# Tuning a minibinder against L-threonylcarbamoyladenylate synthase

The starting design is a 71-residue minibinder with three helices and a short C-terminal tail. It rests its third helix and tail against L-threonylcarbamoyladenylate synthase from Mesoplasma florum.

Target sequence: MLSKDLIIKATNALIENEIIILPTDTIYGLSAIWNFENEKRINNIKNANEEKPLIVLISNIEQLSILGIEKNEFVDLLFNESTTVIFKTKSNNKTIAVRLIIRDDIKKIIEKTGPIFSTSVNLHGEQPINEKDELINFDRSINVYFDKVITNIKPSKIYNSITNIWVR

Starting design: DEEDEALVKEFRDLVDEFLELVKKEGYDPKDKEQRRLYKRIKEAYKIIKARGGNDEVARQMYSVELIIDPD

Co-folded model of the target and the binder:
């Protein structure tokens, strides 16, 4: 669990529109405030297509309205352990993949910042990084908020609520 | 029209095969068959996009791309 000082520092960094590395319920993630430019910034760091989808973390289901997601029958899936749900937004041609954060330290951050992007720490298509020294050396301009090595790495399950299939 | 339908069918079949393999084995970026399928999916997607795109294809590609870089 991140210390109180680290929670405050990470919160302020995200509010200042900084890209940071945070621990999550699953793996360490490249993280930034959910806004128009940050998706492109993270994808550029990863050498990925600028439009490549990123998962959006929320601290509570009330934040779904910020993302343009109306109340629907699939919201309850977010309460399942380690589950990401792809939702249709008010824009018919746009979708957002959302996961409800459970760990209290990260939840406190997102309660103050609002929704944040999160994606694995790697260049696109490579193995995710989870070791402290590798996280720090991925991009030395990016601050790492390290708790401990996450030893039982399992990516979240993904349900597509539009096609009604489990993606993984 | 007929060419577009065939292209979309090919894309759908590739995605279905990829998702079934990932469901069965788990995603593994070093797996030779998963890499082959992903490459072919990207090639088909590029062709469909160049011909004006398709909403179903875009939604399926979204799901595939989330698998490649988890969480």

On the binder's third helix, Y62 and L66 share a hydrophobic patch formed by target P53, I86 and A97, while S63 hydrogen-bonds to target N160. In the tail, D69 forms salt bridges with target K46 and K52, and D71 pairs with target R168.

All structures and binding effects here are computed, and none has been tested in the lab. Each step applies several swaps to the parent sequence, the best binder design so far.

## 1. L19I, D69E, D71F

Together, L19I, D69E and D71F leave predicted binding about the same. Binder E69 keeps the salt bridges to target K46 and K52, and I19 settles against target V167. F71 gives up the bridge to target R168 but lies against target I27 and P155. Gains and losses may cancel, and the parent sequence stays.

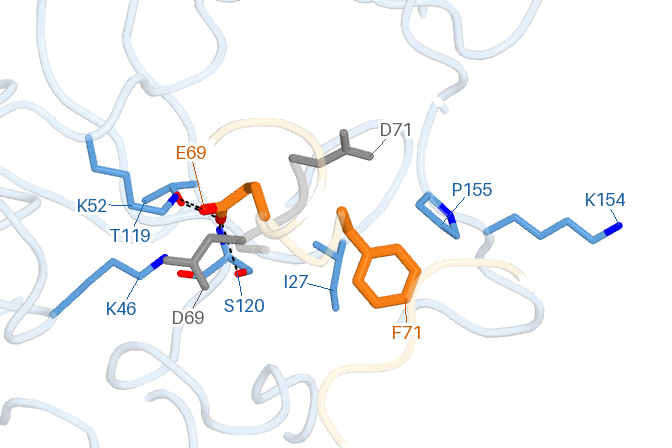
D71F and D69E near target I27, K46, K52 and P155, with old side chains gray, new ones orange and target residues blue. These views use one predicted model apiece and draw its polar contacts as dashes; the text goes by what most predictions agree on, which may be fewer bonds.

## 2. Y62W, D69N

With Y62W and D69N, the design is less likely to bind, by the model. No reliable bound arrangement emerges, so any explanation is an inference. Asparagine lacks the charge that pairs with target K46 and K52, and tryptophan may fit the tyrosine's site poorly.

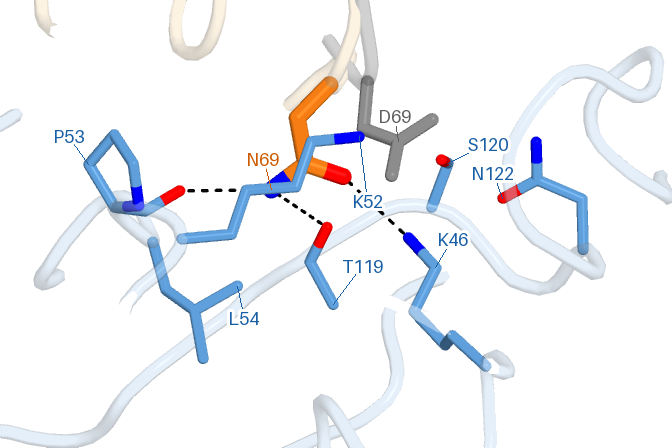
D69N beside target K46, K52 and N122.

## 3. K30E, Y38F, L66M, D69N

The set K30E, Y38F, L66M and D69N is predicted to diminish binding. The new contacts are uncertain, but the tail again loses a negative charge, and F38 lacks the hydroxyl that bonds to target H124.

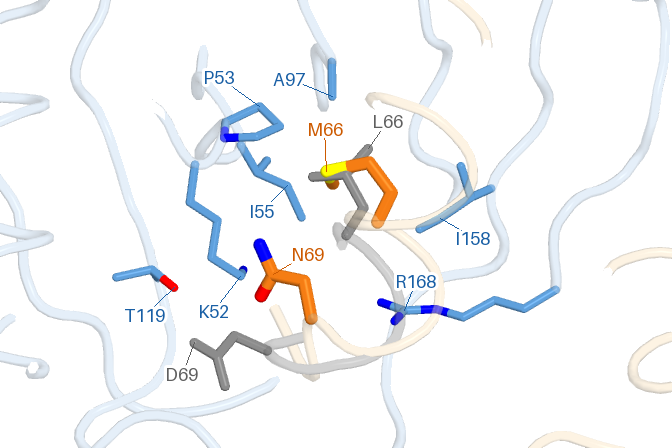
D69N and L66M with target K52, P53, A97 and I158.

## 4. Y62F, E65S, L66F

Swapping in Y62F, E65S and L66F makes binding less likely, by the model, and leaves the binder's placement unclear. F62 cannot reproduce tyrosine's hydrogen bond to the backbone of target A97, and a rigid ring at binder position 66 may crowd the same patch.

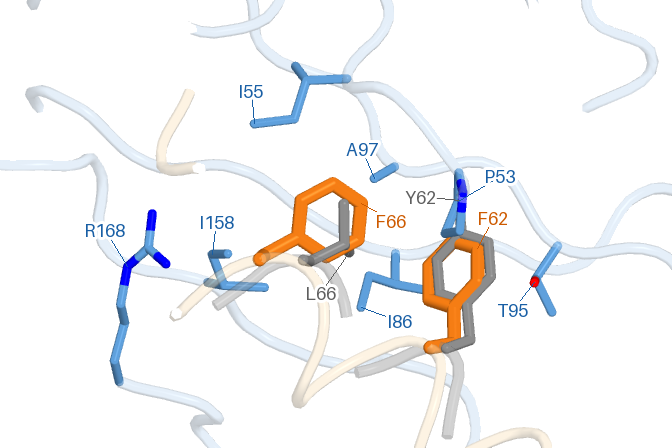
L66F and Y62F near target P53, I86, T95 and A97.

## 5. P29H, L66T, D69H

P29H, L66T and D69H are predicted to diminish binding sharply. Without a trustworthy complex, chemistry is the only guide: threonine offers the hydrophobic patch less than leucine does, and histidine cannot replace an acid beside the target's lysines.

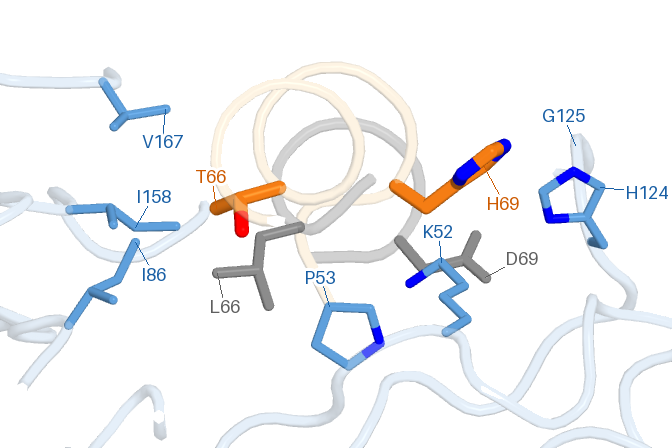
D69H and L66T among target K52, P53, I86 and H124.

## 6. Y38R, E65K, L66W, I67F

A design carrying Y38R, E65K, L66W and I67F is less likely to bind, by the model. How it would dock is unresolved. W66 may be too bulky for the leucine's site, and K65 brings positive charge near target K52.

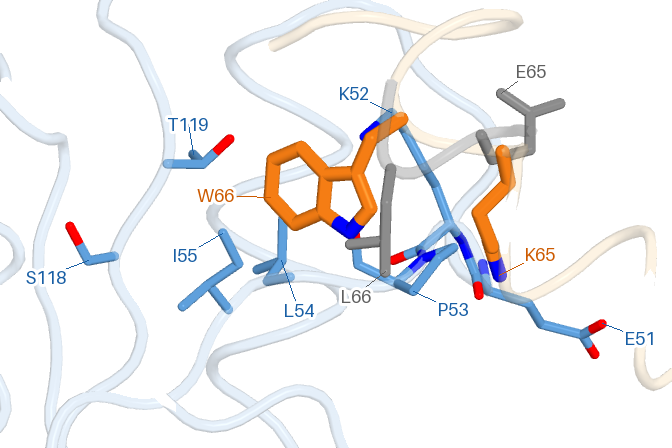
L66W and E65K, overlaid on the parent sequence's pose, near target K52, P53 and L54.

## 7. E65A, D71E

The pair E65A and D71E is predicted to diminish binding. There is no dependable structure to show why. Alanine trims a side chain that rests on target P53, while the longer acid at binder position 71 may disturb hydrogen bonds to target T26 and S156.

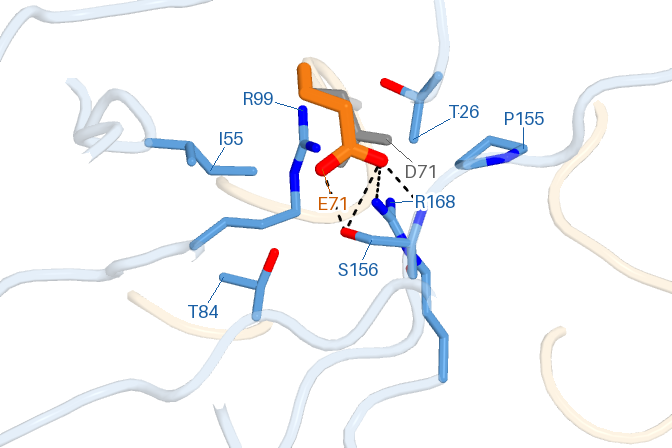
D71E with target T26, R99, S156 and R168.

## 8. R59I, I67F, I68Y, P70W

After R59I, I67F, I68Y and P70W, the design is about as likely to bind as before, by the model. Binder W70 spreads across target I27, P128 and P155, and F67 reaches target R168, but D69 loses its hydrogen bond to target G125. The extra aromatic contact brings no evident advantage, so the starting design remains the parent sequence.

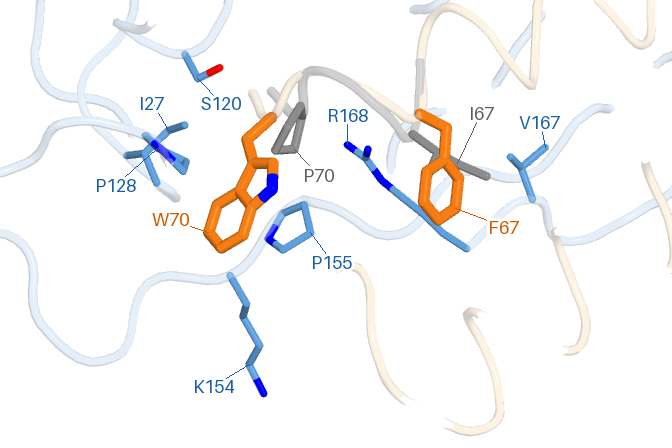
P70W and I67F near target I27, P128, P155, V167 and R168.

## 9. E65K, I67V, D69K, D71S

Combining E65K, I67V, D69K and D71S makes binding far less likely, by the model. The binder finds no convincing position. Charge repulsion is a plausible cause, since acids give way to lysines and a serine opposite target K46, K52 and R168.

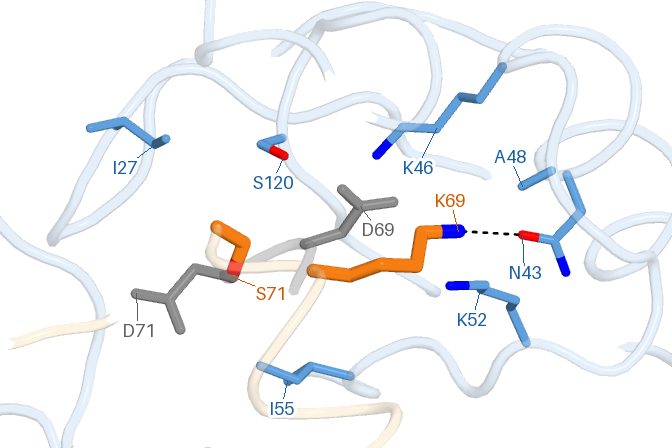
D71S and D69K beside target I27, K46 and K52.

## 10. K23H, Q60Y

K23H and Q60Y are predicted to boost binding. Neither original residue holds a consistent contact with the target. Now H23, on the binder's first helix, hydrogen-bonds to the backbone of target W166 and V167, while Y60, on the third, leans on target T163 and I165. The pair seems to widen the interface without disturbing its center, and both swaps enter the parent sequence.

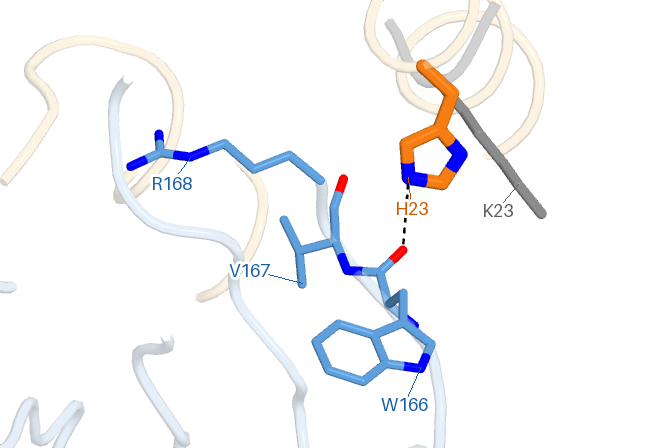
K23H alongside target W166, V167 and R168.

## 11. D28N, R59H, I67V, P70S

With D28N, R59H, I67V and P70S, the design is far more likely to bind, by the model. Binder N28 gains a hydrogen bond to target Q127, and the backbones of H59 and V67 bond to target N160 and R168, respectively. S70 also bonds to target R168 while retaining the backbone pairing with target S120.

Elsewhere, binder L66 reaches target I158 and D71 bridges to target R99, though Y38 lets go of target H124. The interface appears to settle into a better fit, with no single swap clearly responsible. All four carry forward.

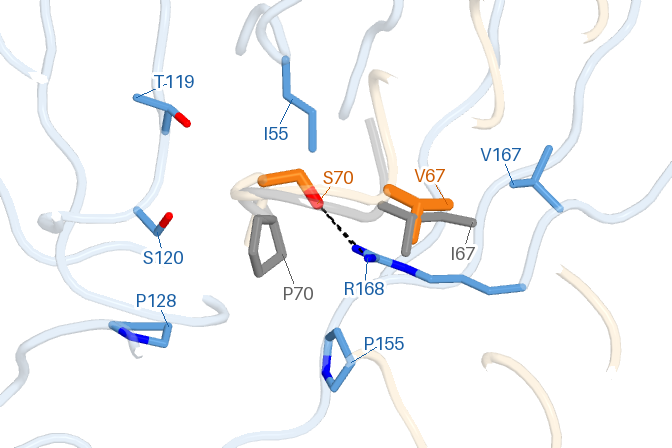
P70S and I67V with target I55, S120, V167 and R168.

## 12. Y62P, D71P

Introducing Y62P and D71P leaves predicted binding essentially unchanged. Binder P62 still touches target I86 and T95 but loses the bond to target A97. P71 trades its predecessor's salt bridges for backbone hydrogen bonds to target R99 and S156. Neither original side chain looks indispensable here, though the swaps are not kept.

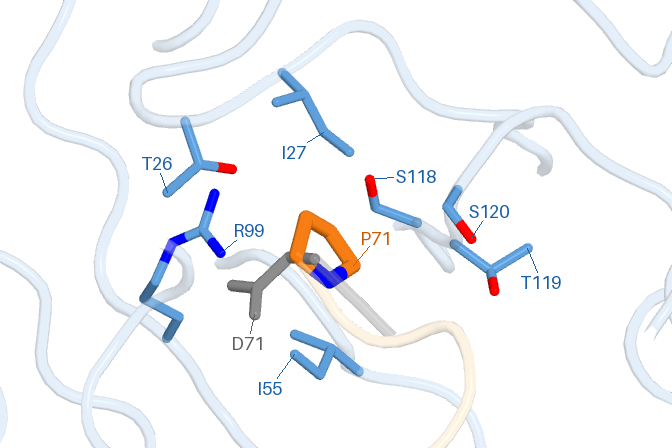
D71P near target I27, R99 and T119.

## 13. K32E, I68Q, D71P

The trio K32E, I68Q and D71P is predicted to boost binding. Binder Q68 keeps a backbone bond to target K52, P71 again bonds to target R99 and S156, and E32 makes no lasting contact. Binder V67 gains packing against target V167 and R168, while S70 loses its pairing with target S120. These mixed changes do not clearly explain the gain. This design becomes the parent sequence.

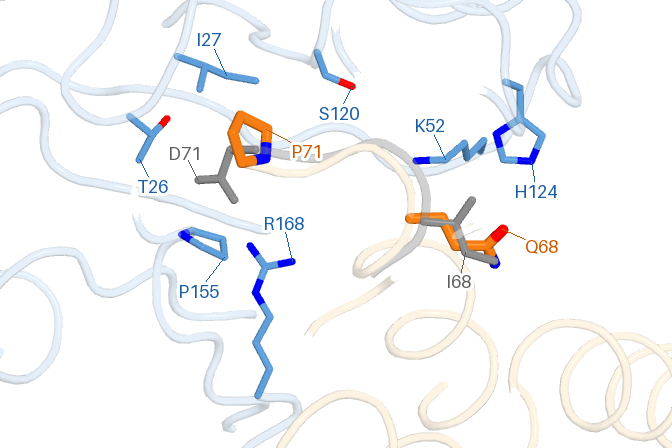
D71P and I68Q among target I27, K52 and H124.

## 14. M61E, Y62P, S63G, E65F

M61E, Y62P, S63G and E65F make the design much less likely to bind, by the model, and its bound geometry is uncertain. Glycine removes the hydroxyl that bonds to target N160. Although P62 is tolerated in step 12, proline and glycine side by side may unravel the binder's third helix.

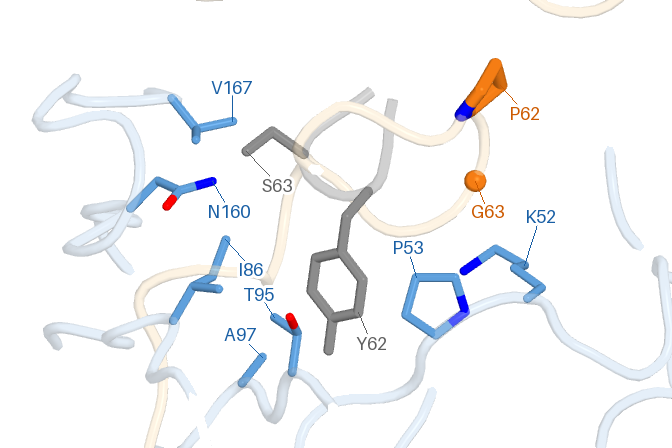
Y62P and S63G, overlaid on the parent sequence's pose, near target I86, T95 and N160.

## 15. L19I, Y62P, L66Y, S70W

Taken together, L19I, Y62P, L66Y and S70W are predicted to diminish binding greatly. No credible complex emerges. Binder I19, P62 and W70 each appear in earlier neutral steps, so suspicion falls on Y66, a larger, more polar residue in the hydrophobic patch. The surrounding sequence differs from those steps, however.

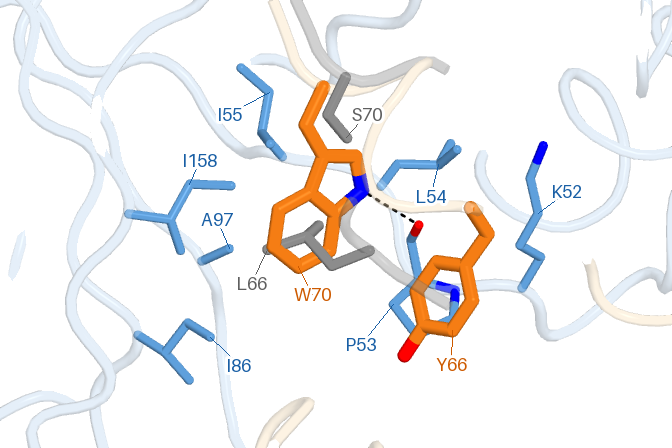
S70W and L66Y with target P53, I55, I86 and I158.

## 16. Y62H, E65K, V67I, S70L

Binding becomes far less likely, by the model, with Y62H, E65K, V67I and S70L. Binder H62 hydrogen-bonds to target T95 instead of A97, and positions 67 and 70 both lose their backbone bonds to target R168. Binder L66 also slips off target P53. K65 retains the glutamate's contacts, though its charge may be unwelcome beside target K52.

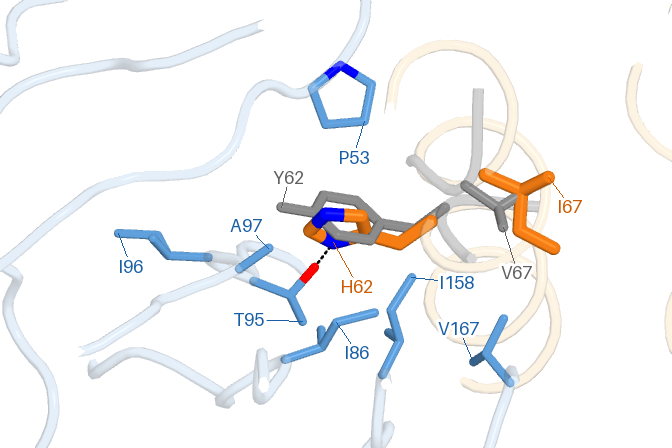
Y62H and V67I near target P53, T95, A97 and V167.

## 17. K30Q, H59L, Y62H, L66W

The swaps K30Q, H59L, Y62H and L66W are predicted to diminish binding severely. Binder L59, H62 and W66 all gather around target T95, while N28 and P29 lose target Q127 and Y60 leaves target I165. This suggests that the binder shifts, making new contacts at the expense of more useful ones.

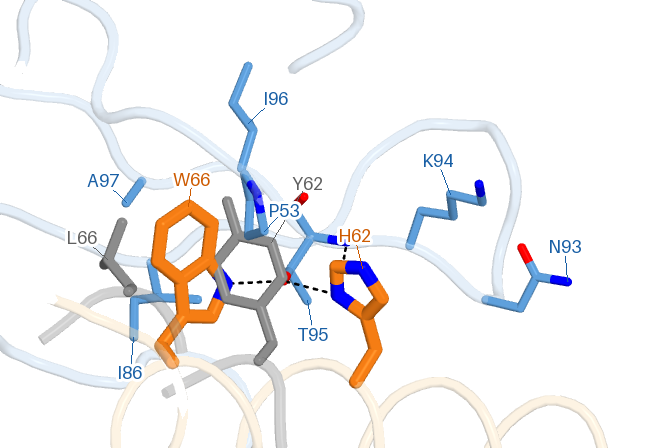
L66W and Y62H beside target P53, I86, K94 and T95.

## 18. H23Y, P29R, L66V

With H23Y, P29R and L66V, the design is much less likely to bind, by the model. Binder L66 touches target P53, L54, I86, A97 and I158, whereas the shorter valine reaches only P53. That lost packing probably outweighs both the new salt bridge from R29 to target E126 and Y23's contact with target R168.

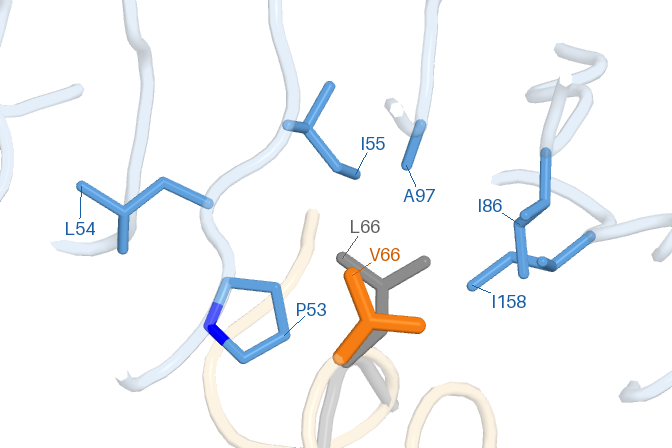
L66V with target P53, L54, I86, A97 and I158.

## 19. L19E, E65I, V67P, S70A

L19E, E65I, V67P and S70A are predicted to diminish binding steeply. Their contacts cannot be assigned reliably. Proline may distort the end of the binder's third helix, and E19 puts a charge near hydrophobic target I165 and V167. The parent sequence is unchanged.

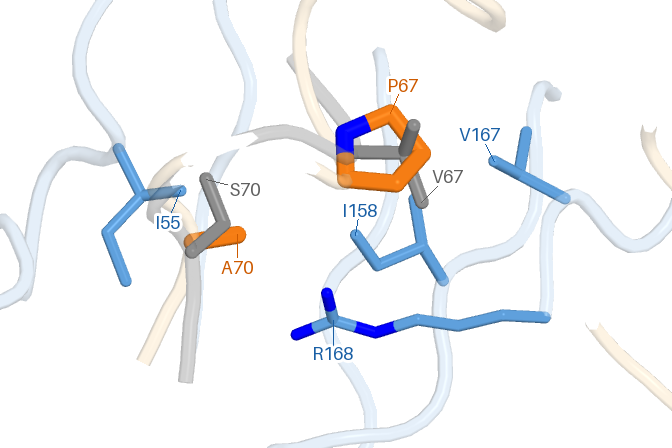
S70A and V67P near target I55, V167 and R168.

## What this target wants from a binder

The best design comes from step 13 and is far more likely to bind than the starting design, by the model. It carries K23H, D28N, K32E, R59H, Q60Y, I67V, I68Q, P70S and D71P.

Final design: DEEDEALVKEFRDLVDEFLELVHKEGYNPKDEEQRRLYKRIKEAYKIIKARGGNDEVAHYMYSVELVQDSP

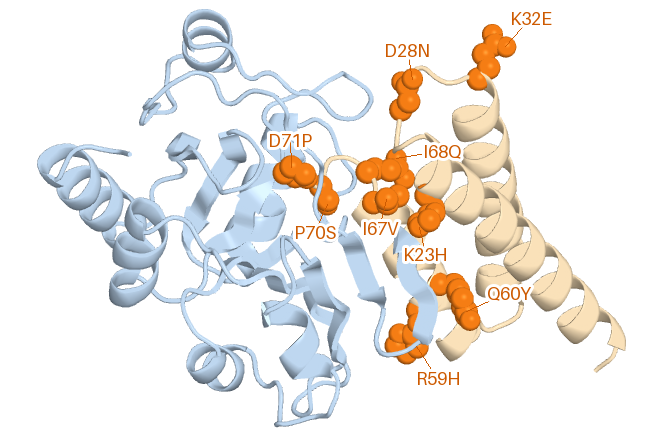
The final complex, with the target pale blue, the binder pale orange and side chains that differ from the start as orange spheres.

Because swaps always come in groups, lessons about single positions are inferences. The predictions favor leucine at binder position 66, filling the patch around target P53, I86 and A97. Every design that replaces it, whether with something smaller, larger or more flexible, fares worse. They also favor an acid at binder position 69, facing target K46 and K52: glutamate is tolerated, while neutral or positive replacements accompany losses. Every design that changes binder E65 also falls back, although its contacts do not fully explain why.

Around this center, the favored binder sets Y60 against target T163 and I165, and offers hydrogen bonds from N28 to target Q127 and from H59 and S63 to target N160. Its compact V67 and S70 let the backbone reach target R168. Tyrosine remains the safest choice at binder position 62, despite one tolerated proline, and position 71 needs no charge.

The predictions argue against positive charge facing the target's lysines, adjacent helix breakers in the third helix, and bulk added to the central patch simply to make more contact.